Biochemist: The target is a YtkA-like domain-containing protein from unclassified Gammaproteobacteria, possibly just one domain of it, and the binder is a nanobody.

Target sequence: MLKKFVVLFFISSTCASAQSIAPNLETISQHGYIIKIFSELSPITINNIHNWIINIEDSNYNPISDLTINVYGGMPVHSHGLPTNPKVTSQILPGVYKLEGIKFHMAGEWEIVMEIKKDNSTDIAKIIFDIK

Starting nanobody: EVQLVESGGGVVQPGGSLRLSCVASRISLRISDMAWYRQTPGNQRDWLATIDDDGKTFYADSVKGRFTVSRDNAKNTVYLQMNSLRPEDTALYYCRDNTRGYWGQGTLVTVSS

A model of the two together, with the target as the first chain:
Amino acid sequence: MLKKFVVLFFISSTCASAQSIAPNLETISQHGYIIKIFSELSPITINNIHNWIINIEDSNYNPISDLTINVYGGMPVHSHGLPTNPKVTSQILPGVYKLEGIKFHMAGEWEIVMEIKKDNSTDIAKIIFDIK
Amino acid sequence: EVQLVESGGGVVQPGGSLRLSCVASRISLRISDMAWYRQTPGNQRDWLATIDDDGKTFYADSVKGRFTVSRDNAKNTVYLQMNSLRPEDTALYYCRDNTRGYWGQGTLVTVSS
Repeated sequence: MLKKFVVLFFISSTCASAQSIAPNLETISQHGYIIKIFSELSPITINNIHNWIINIEDSNYNPISDLTINVYGGMPVHSHGLPTNPKVTSQILPGVYKLEGIKFHMAGEWEIVMEIKKDNSTDIAKIIFDIK
Repeated sequence: EVQLVESGGGVVQPGGSLRLSCVASRISLRISDMAWYRQTPGNQRDWLATIDDDGKTFYADSVKGRFTVSRDNAKNTVYLQMNSLRPEDTALYYCRDNTRGYWGQGTLVTVSS
């Protein structure tokens, strides 16, 4: 669960209007930006190239537009990064970015590092999760 | 089971200080970005401070200069030193392993005269 805990974090407000979709991964950047990742594959499976939607909000829950986002990854136990070079190719909506071409070639523990740049400021977010 | 357990909350007068601790069990915090949050009833949790695995710190404007986050990896513990406390600092305070996504249970801080 990041799922169960994330669901508690997102859904505890029990908003009466819209049904929210829980993200596959969630983290918070070093500067407090809220980052939610929605994967084209759910669950995320090995050896399938796919895309993510990355939603980024500031600590006041306002979407953050016009970011440059670089995504890196690897397995902490292994000396290898991602088997592909995924890129953020577009901002679909304010604070909503499409990451194309991500793939995980091994089951196990992965680390994803997001380098988030705006103007002269750089922010970092890290996520460790398991791929089965 | 992985647990983050906060302690050090209590009742303090305005202008006072408290030191919160967050002790992890069954995971090492060594590689994680750790953070502190607070929450008042009916509101979402507010980010306060982050400390990365190298000890570099980041603060929300509302607490910068008053709060200090630190870590002791040998004790698997993160701290929040809170100085110059004000009534609006009254909240449940949580630590979080932002890298692995674990939340603590929370510790209550009440600032009142």

Where do they meet?

Structural biologist: The site spans target strands carrying E26 to S29, E109 and K126 to I128, with loop residues including Q30, H31 and Y61. Numbering is sequential along each chain, not an antibody scheme. The structures are computed models, and every statement about binding is a prediction drawn from them, not a measurement. Each mutant is compared with the parent, the best design so far.

Biochemist: In CDR1, the binder's D33 hydrogen-bonds to target Q30 and forms a salt bridge with target K126. What does D33S do?

Structural biologist: It is predicted to diminish binding sharply, and the mutant has no reliable docked arrangement. Serine is shorter and uncharged, so it probably cannot link those target residues as the carboxylate does.

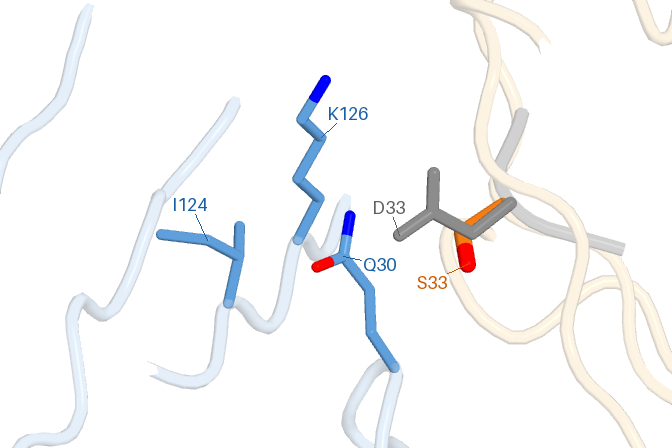
D33S near target Q30 and K126, with the old side chain gray, the new one orange and target residues blue. In every panel, a dashed line is a polar contact in that particular model; the discussion ignores those that don't recur across predictions.

Biochemist: The binder's R96, in CDR3, only grazes target E26, T27 and I28. What about R96V?

Structural biologist: That mutant is a poorer predicted binder. V96 makes no consistent target contact, although binder N98 gains a hydrogen bond to the backbone of target I28. Arginine's reach and positive charge near the acidic E26 may matter more than its light contacts suggest.

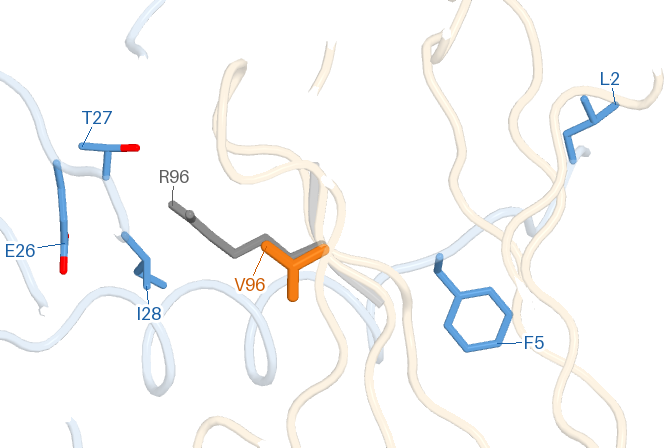
R96V with target E26, T27 and I28.

Biochemist: F58 in the binder's CDR2 rests against target Q30 and H31. How does F58S fare?

Structural biologist: It is a far poorer predicted binder, with no dependable placement on the target. A small hydroxyl side chain presumably cannot replace the broad surface that the ring lays against this loop.

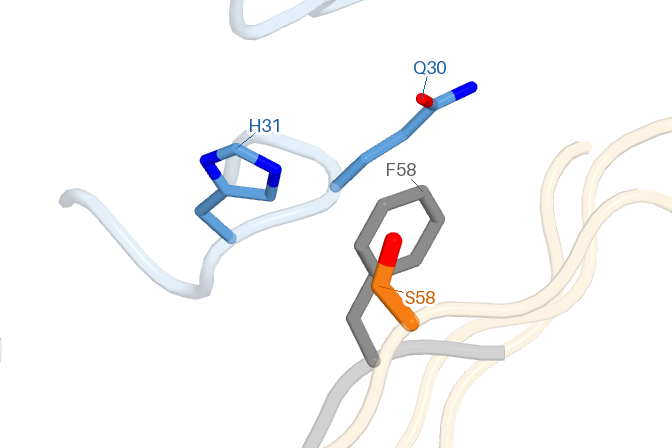
F58S beside target Q30 and H31.

Biochemist: Also in CDR2, the binder's D52 makes only glancing contact with target Q30. And D52N?

Structural biologist: This substitution is predicted to boost binding, and the mutant becomes the parent. N52 now packs against Q30. The amide keeps aspartate's size but drops its charge, which may suit a neutral glutamine partner and ease repulsion from the binder's neighboring aspartates.

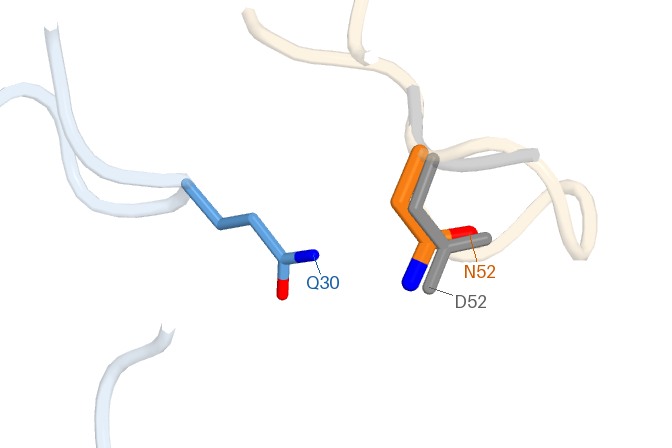
D52N next to target Q30.

Biochemist: With binder N52 lying against target Q30, what happens with N52F?

Structural biologist: It is predicted to diminish binding greatly, and the models settle on no convincing complex. A bulky ring without hydrogen-bonding groups is probably a poor fit for this polar spot.

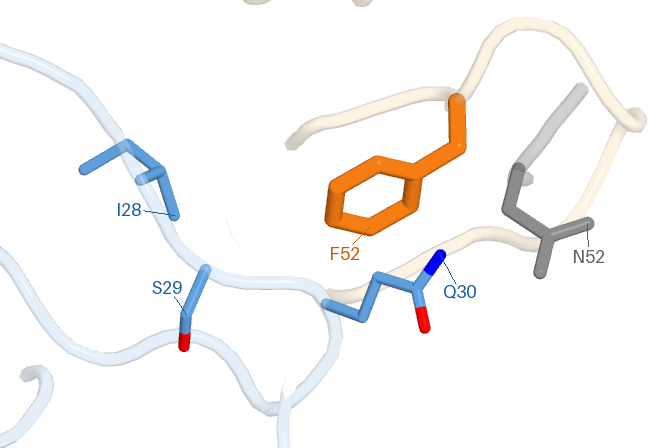
N52F with target I28, S29 and Q30.

Biochemist: The binder's T99, in CDR3, packs against target K126 and I128 and shares a backbone-to-backbone hydrogen bond with I128. What about T99R?

Structural biologist: The mutant is a much poorer predicted binder and has no trustworthy pose. Threonine is compact and beta-branched, which suits strand-like pairing. Arginine may crowd that pairing while bringing positive charge near target K126.

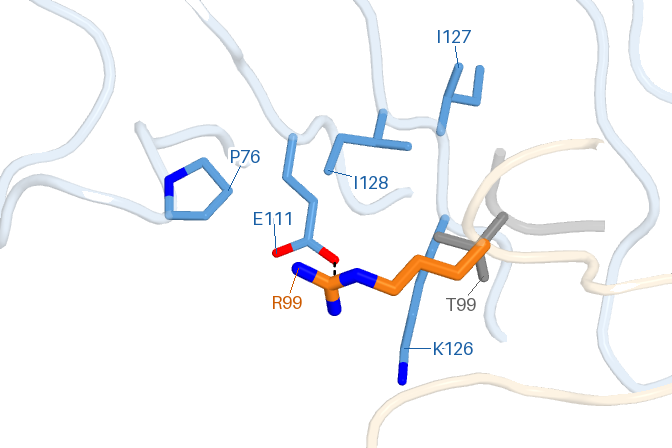
T99R among target K126, I127 and I128.

Biochemist: Back to binder F58 and its contact with target Q30 and H31. What does F58L give?

Structural biologist: A far poorer predicted binder, whose docking is uncertain. Since leucine and serine both fall short, hydrophobicity alone seems insufficient. The loop probably favors the size and flat face of an aromatic ring.

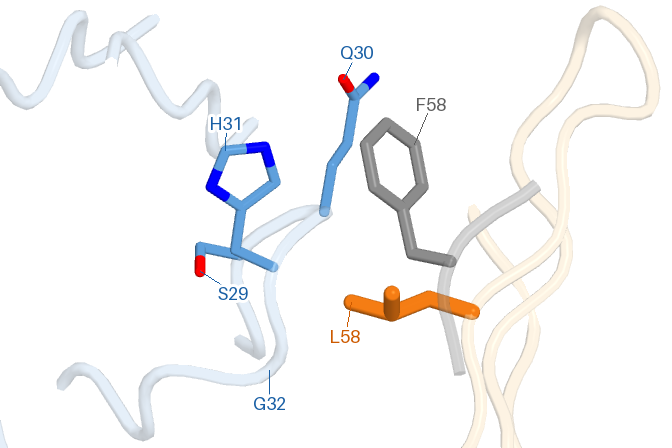
F58L by target Q30, H31 and G32.

Biochemist: In this parent, binder D33 packs on target Q30, besides hydrogen-bonding to it and pairing with target K126. How about D33G?

Structural biologist: It is predicted to diminish binding severely, leaving no well-defined complex. Glycine, like serine, removes the carboxylate, which points to that group as the important feature. Extra backbone flexibility could add to the cost.

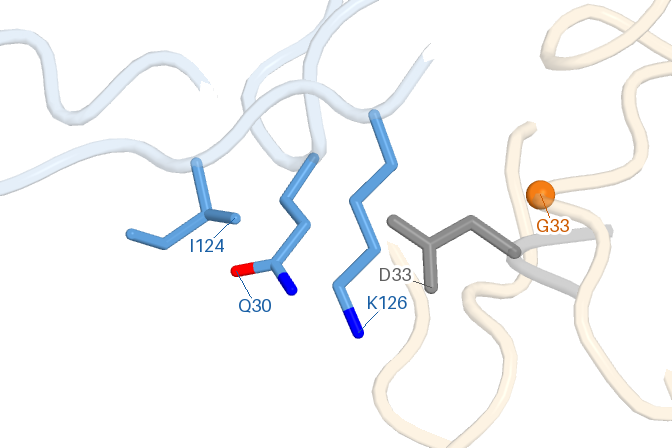
D33G near target Q30 and K126.

Biochemist: N98 in the binder's CDR3 hydrogen-bonds through its backbone to target T27 and packs against target I28. What does N98R do?

Structural biologist: It makes a much poorer predicted binder that cannot be placed with confidence. With the backbone so close to the target strand, there may be little room for a long, charged side chain.

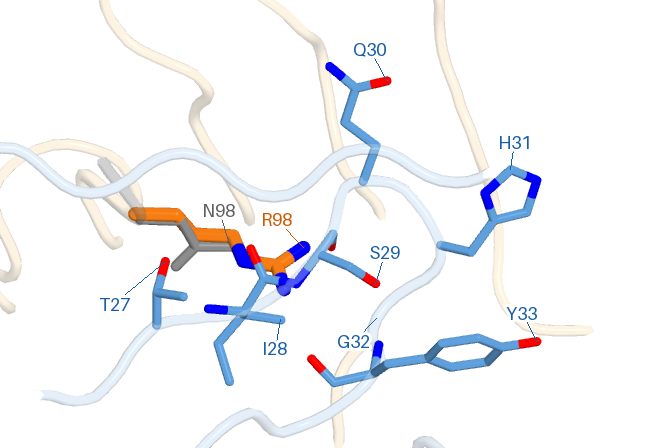
N98R laid onto the parent's pose, with target T27 through Y33.

Biochemist: And T99D, at the binder threonine that touches target K126 and pairs with the backbone of target I128?

Structural biologist: That is predicted to diminish binding. D99 keeps the packing and the backbone bond and gains a salt bridge with K126, but it also sits close to the like charge of target E111. Repulsion may outweigh the new bridge. Taken with arginine, this suggests that neither charge suits a position with both acidic and basic neighbors.

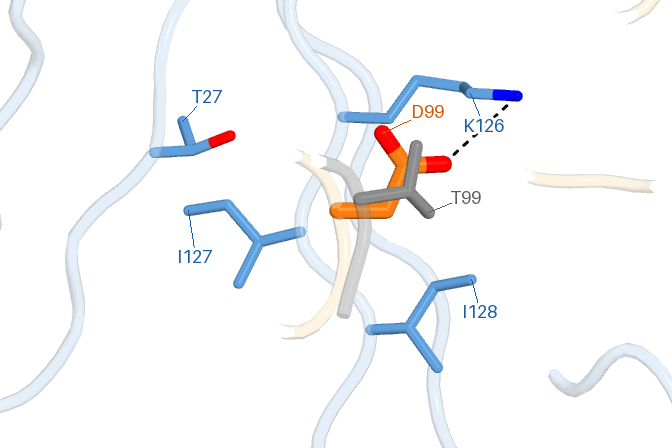
T99D with target K126, I127 and I128.

Biochemist: The binder's D53, in CDR2, forms a salt bridge with target K126. What is the effect of D53S?

Structural biologist: Predicted binding is essentially unchanged, and the parent keeps D53. S53 hydrogen-bonds to K126, so a neutral polar partner appears adequate here. The same substitution is costly at binder position 33, so salt bridges to one lysine need not be equally valuable.

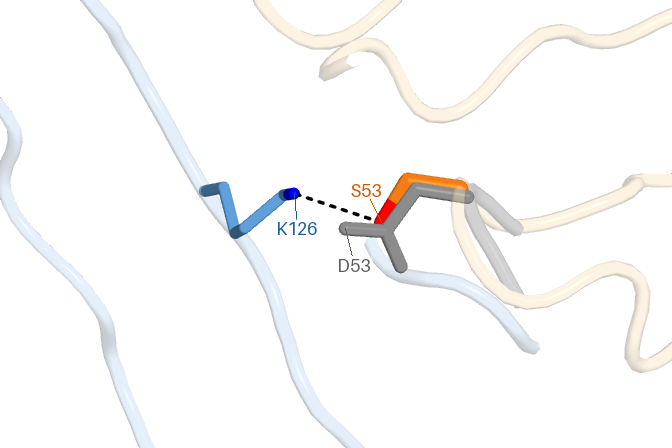
D53S beside target K126.

Biochemist: What about N98M, where the binder's asparagine lies against target I28 with its backbone bonded to target T27?

Structural biologist: It is a far poorer predicted binder, without a credible docked model. Methionine might seem a natural partner for isoleucine, but as with arginine, its length may be the obstacle.

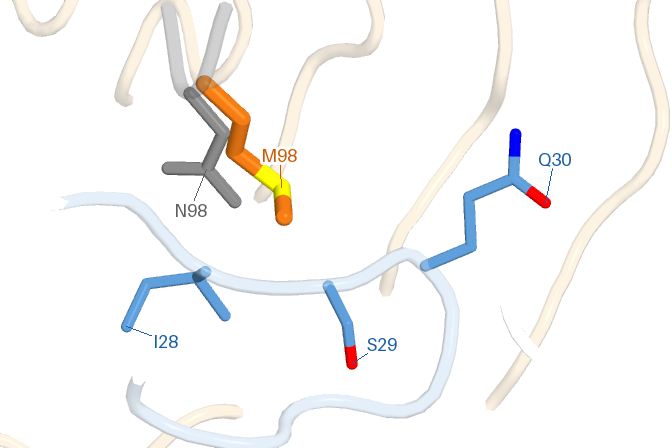
N98M near target I28, S29 and Q30.

Biochemist: And N98D, at that same contact with target T27 and I28?

Structural biologist: It is predicted to diminish binding steeply, and its placement is unreliable. Aspartate is about as large as asparagine, so bulk cannot be the whole explanation. A negative charge may be unwelcome in a tight space beside the nonpolar I28.

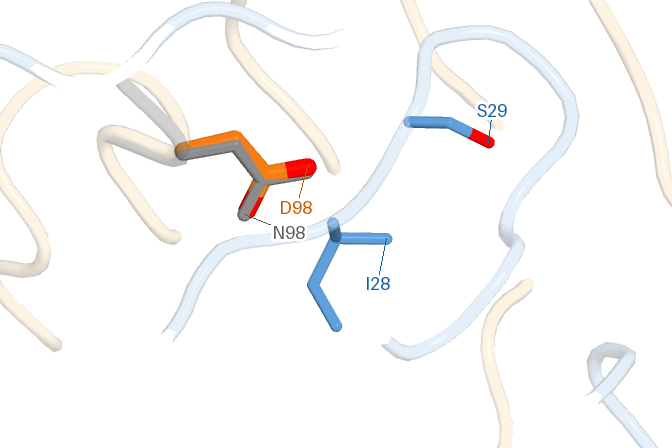
N98D laid onto the parent's pose, with target I28 and S29.

Biochemist: Returning to binder N52, which rests on target Q30, how does N52R fare?

Structural biologist: The mutant is a much poorer predicted binder, with no settled pose. Arginine can hydrogen-bond and phenylalanine cannot, yet both lose heavily, so their large size is the likeliest shared problem.

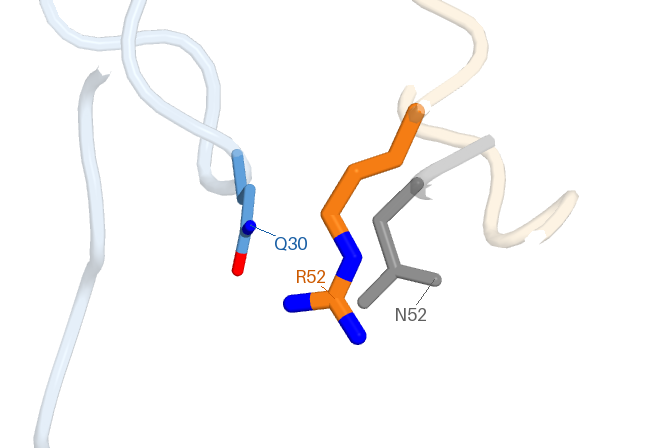
N52R next to target Q30.

Biochemist: What does N98Y do to the binder's contact with target T27 and I28?

Structural biologist: It is predicted to diminish binding drastically, and no convincing arrangement emerges. A large, rigid ring would plausibly keep the binder's backbone from approaching the target strand.

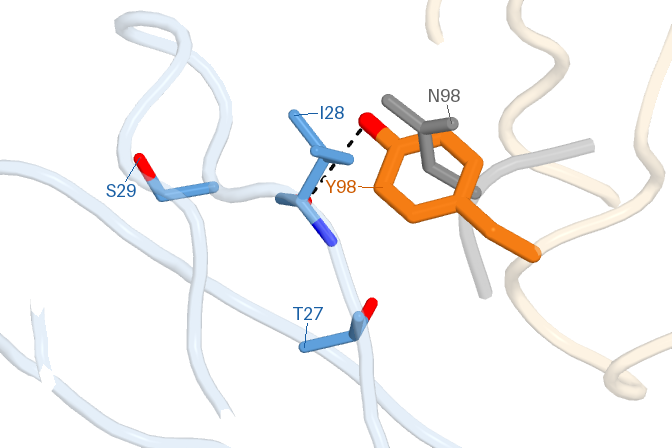
N98Y with target T27, I28 and S29.

Biochemist: And N98G, replacing the same side chain that packs against target I28?

Structural biologist: This mutant is a better predicted binder and becomes the parent. G98 gives up the I28 packing but keeps the backbone hydrogen bond to target T27. Elsewhere, binder R96 gains a salt bridge with target E26, while binder D33 stops packing on target Q30. Glycine may relieve crowding and let CDR3 settle against the strand. That fits a cramped position where longer, bulkier or charged replacements are all disfavored.

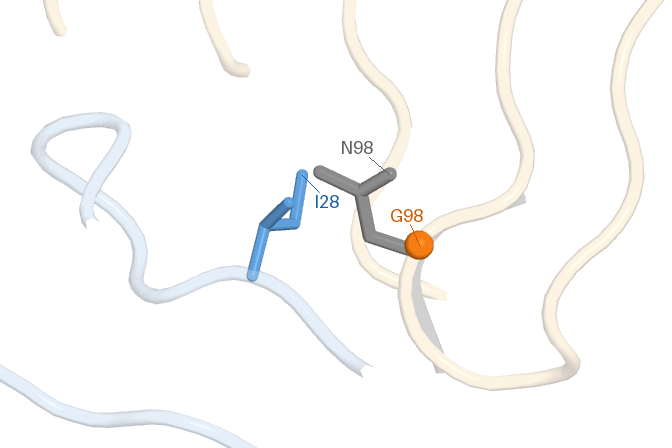
N98G beside target I28.

Biochemist: In CDR1, the binder's I31 makes a backbone hydrogen bond to target K126 and packs against target I128. What about I31L?

Structural biologist: It is predicted to boost binding, so it is carried forward. L31 makes the same contacts, which therefore do not explain the gain. Leucine's different branching might fit the surface slightly more comfortably.

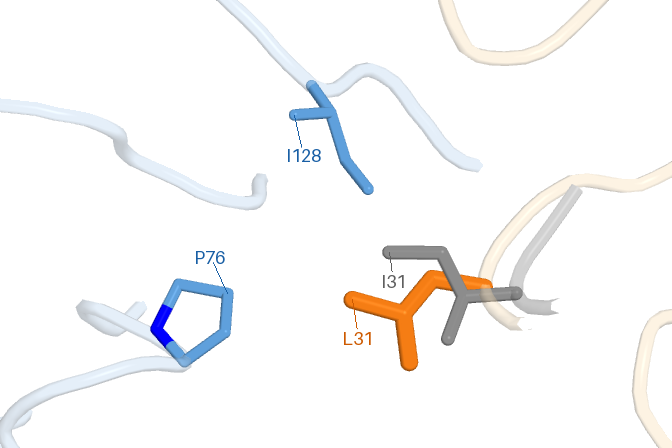
I31L with target P76 and I128.

Biochemist: Which design comes out best overall?

Structural biologist: The one combining D52N, N98G and I31L. It is a far better predicted binder than the starting nanobody, and its interface is modeled with confidence.

Final nanobody: EVQLVESGGGVVQPGGSLRLSCVASRISLRLSDMAWYRQTPGNQRDWLATINDDGKTFYADSVKGRFTVSRDNAKNTVYLQMNSLRPEDTALYYCRDGTRGYWGQGTLVTVSS

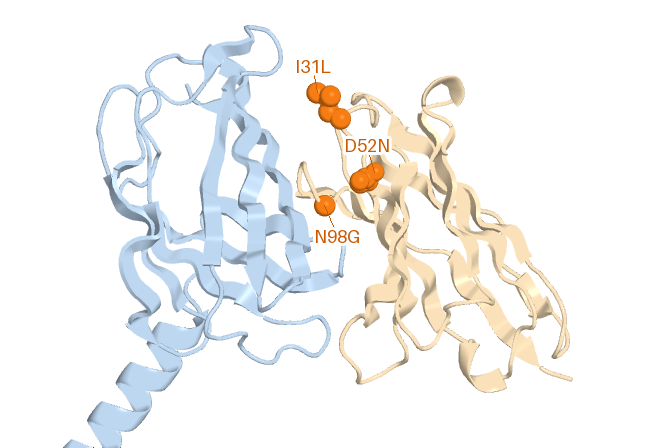
The whole final complex, with the target pale blue, the binder pale orange and the side chains that differ from the start as orange spheres.

Biochemist: So what does this target want from a binder?

Structural biologist: The predictions favor close backbone contact with its strands: binder position 98 bonds to target T27, position 99 to target I128 and position 31 to target K126. Of the residues tried, glycine does best at 98, compact neutral threonine at 99, and leucine at 31, against I128.

At the target's Q30 and H31 loop, they favor an aromatic ring at binder position 58 and a small neutral amide at 52. Among the charged binder residues, R96 is worth keeping opposite target E26, while D53 can give way to serine. D33 resists replacement in the earlier parents, although it is not among the final model's steady contacts.

Other binder residues contribute but go untested: R100 pairs with target E109, T50 bonds to target Q30, W47 covers target H31, G32 and S59, and Q44 and R45 meet target Y61.

The predictions argue against bulk at binder positions 52 and 98, charge at 98 or 99, and trimming the side chains at 33, 58 or 96.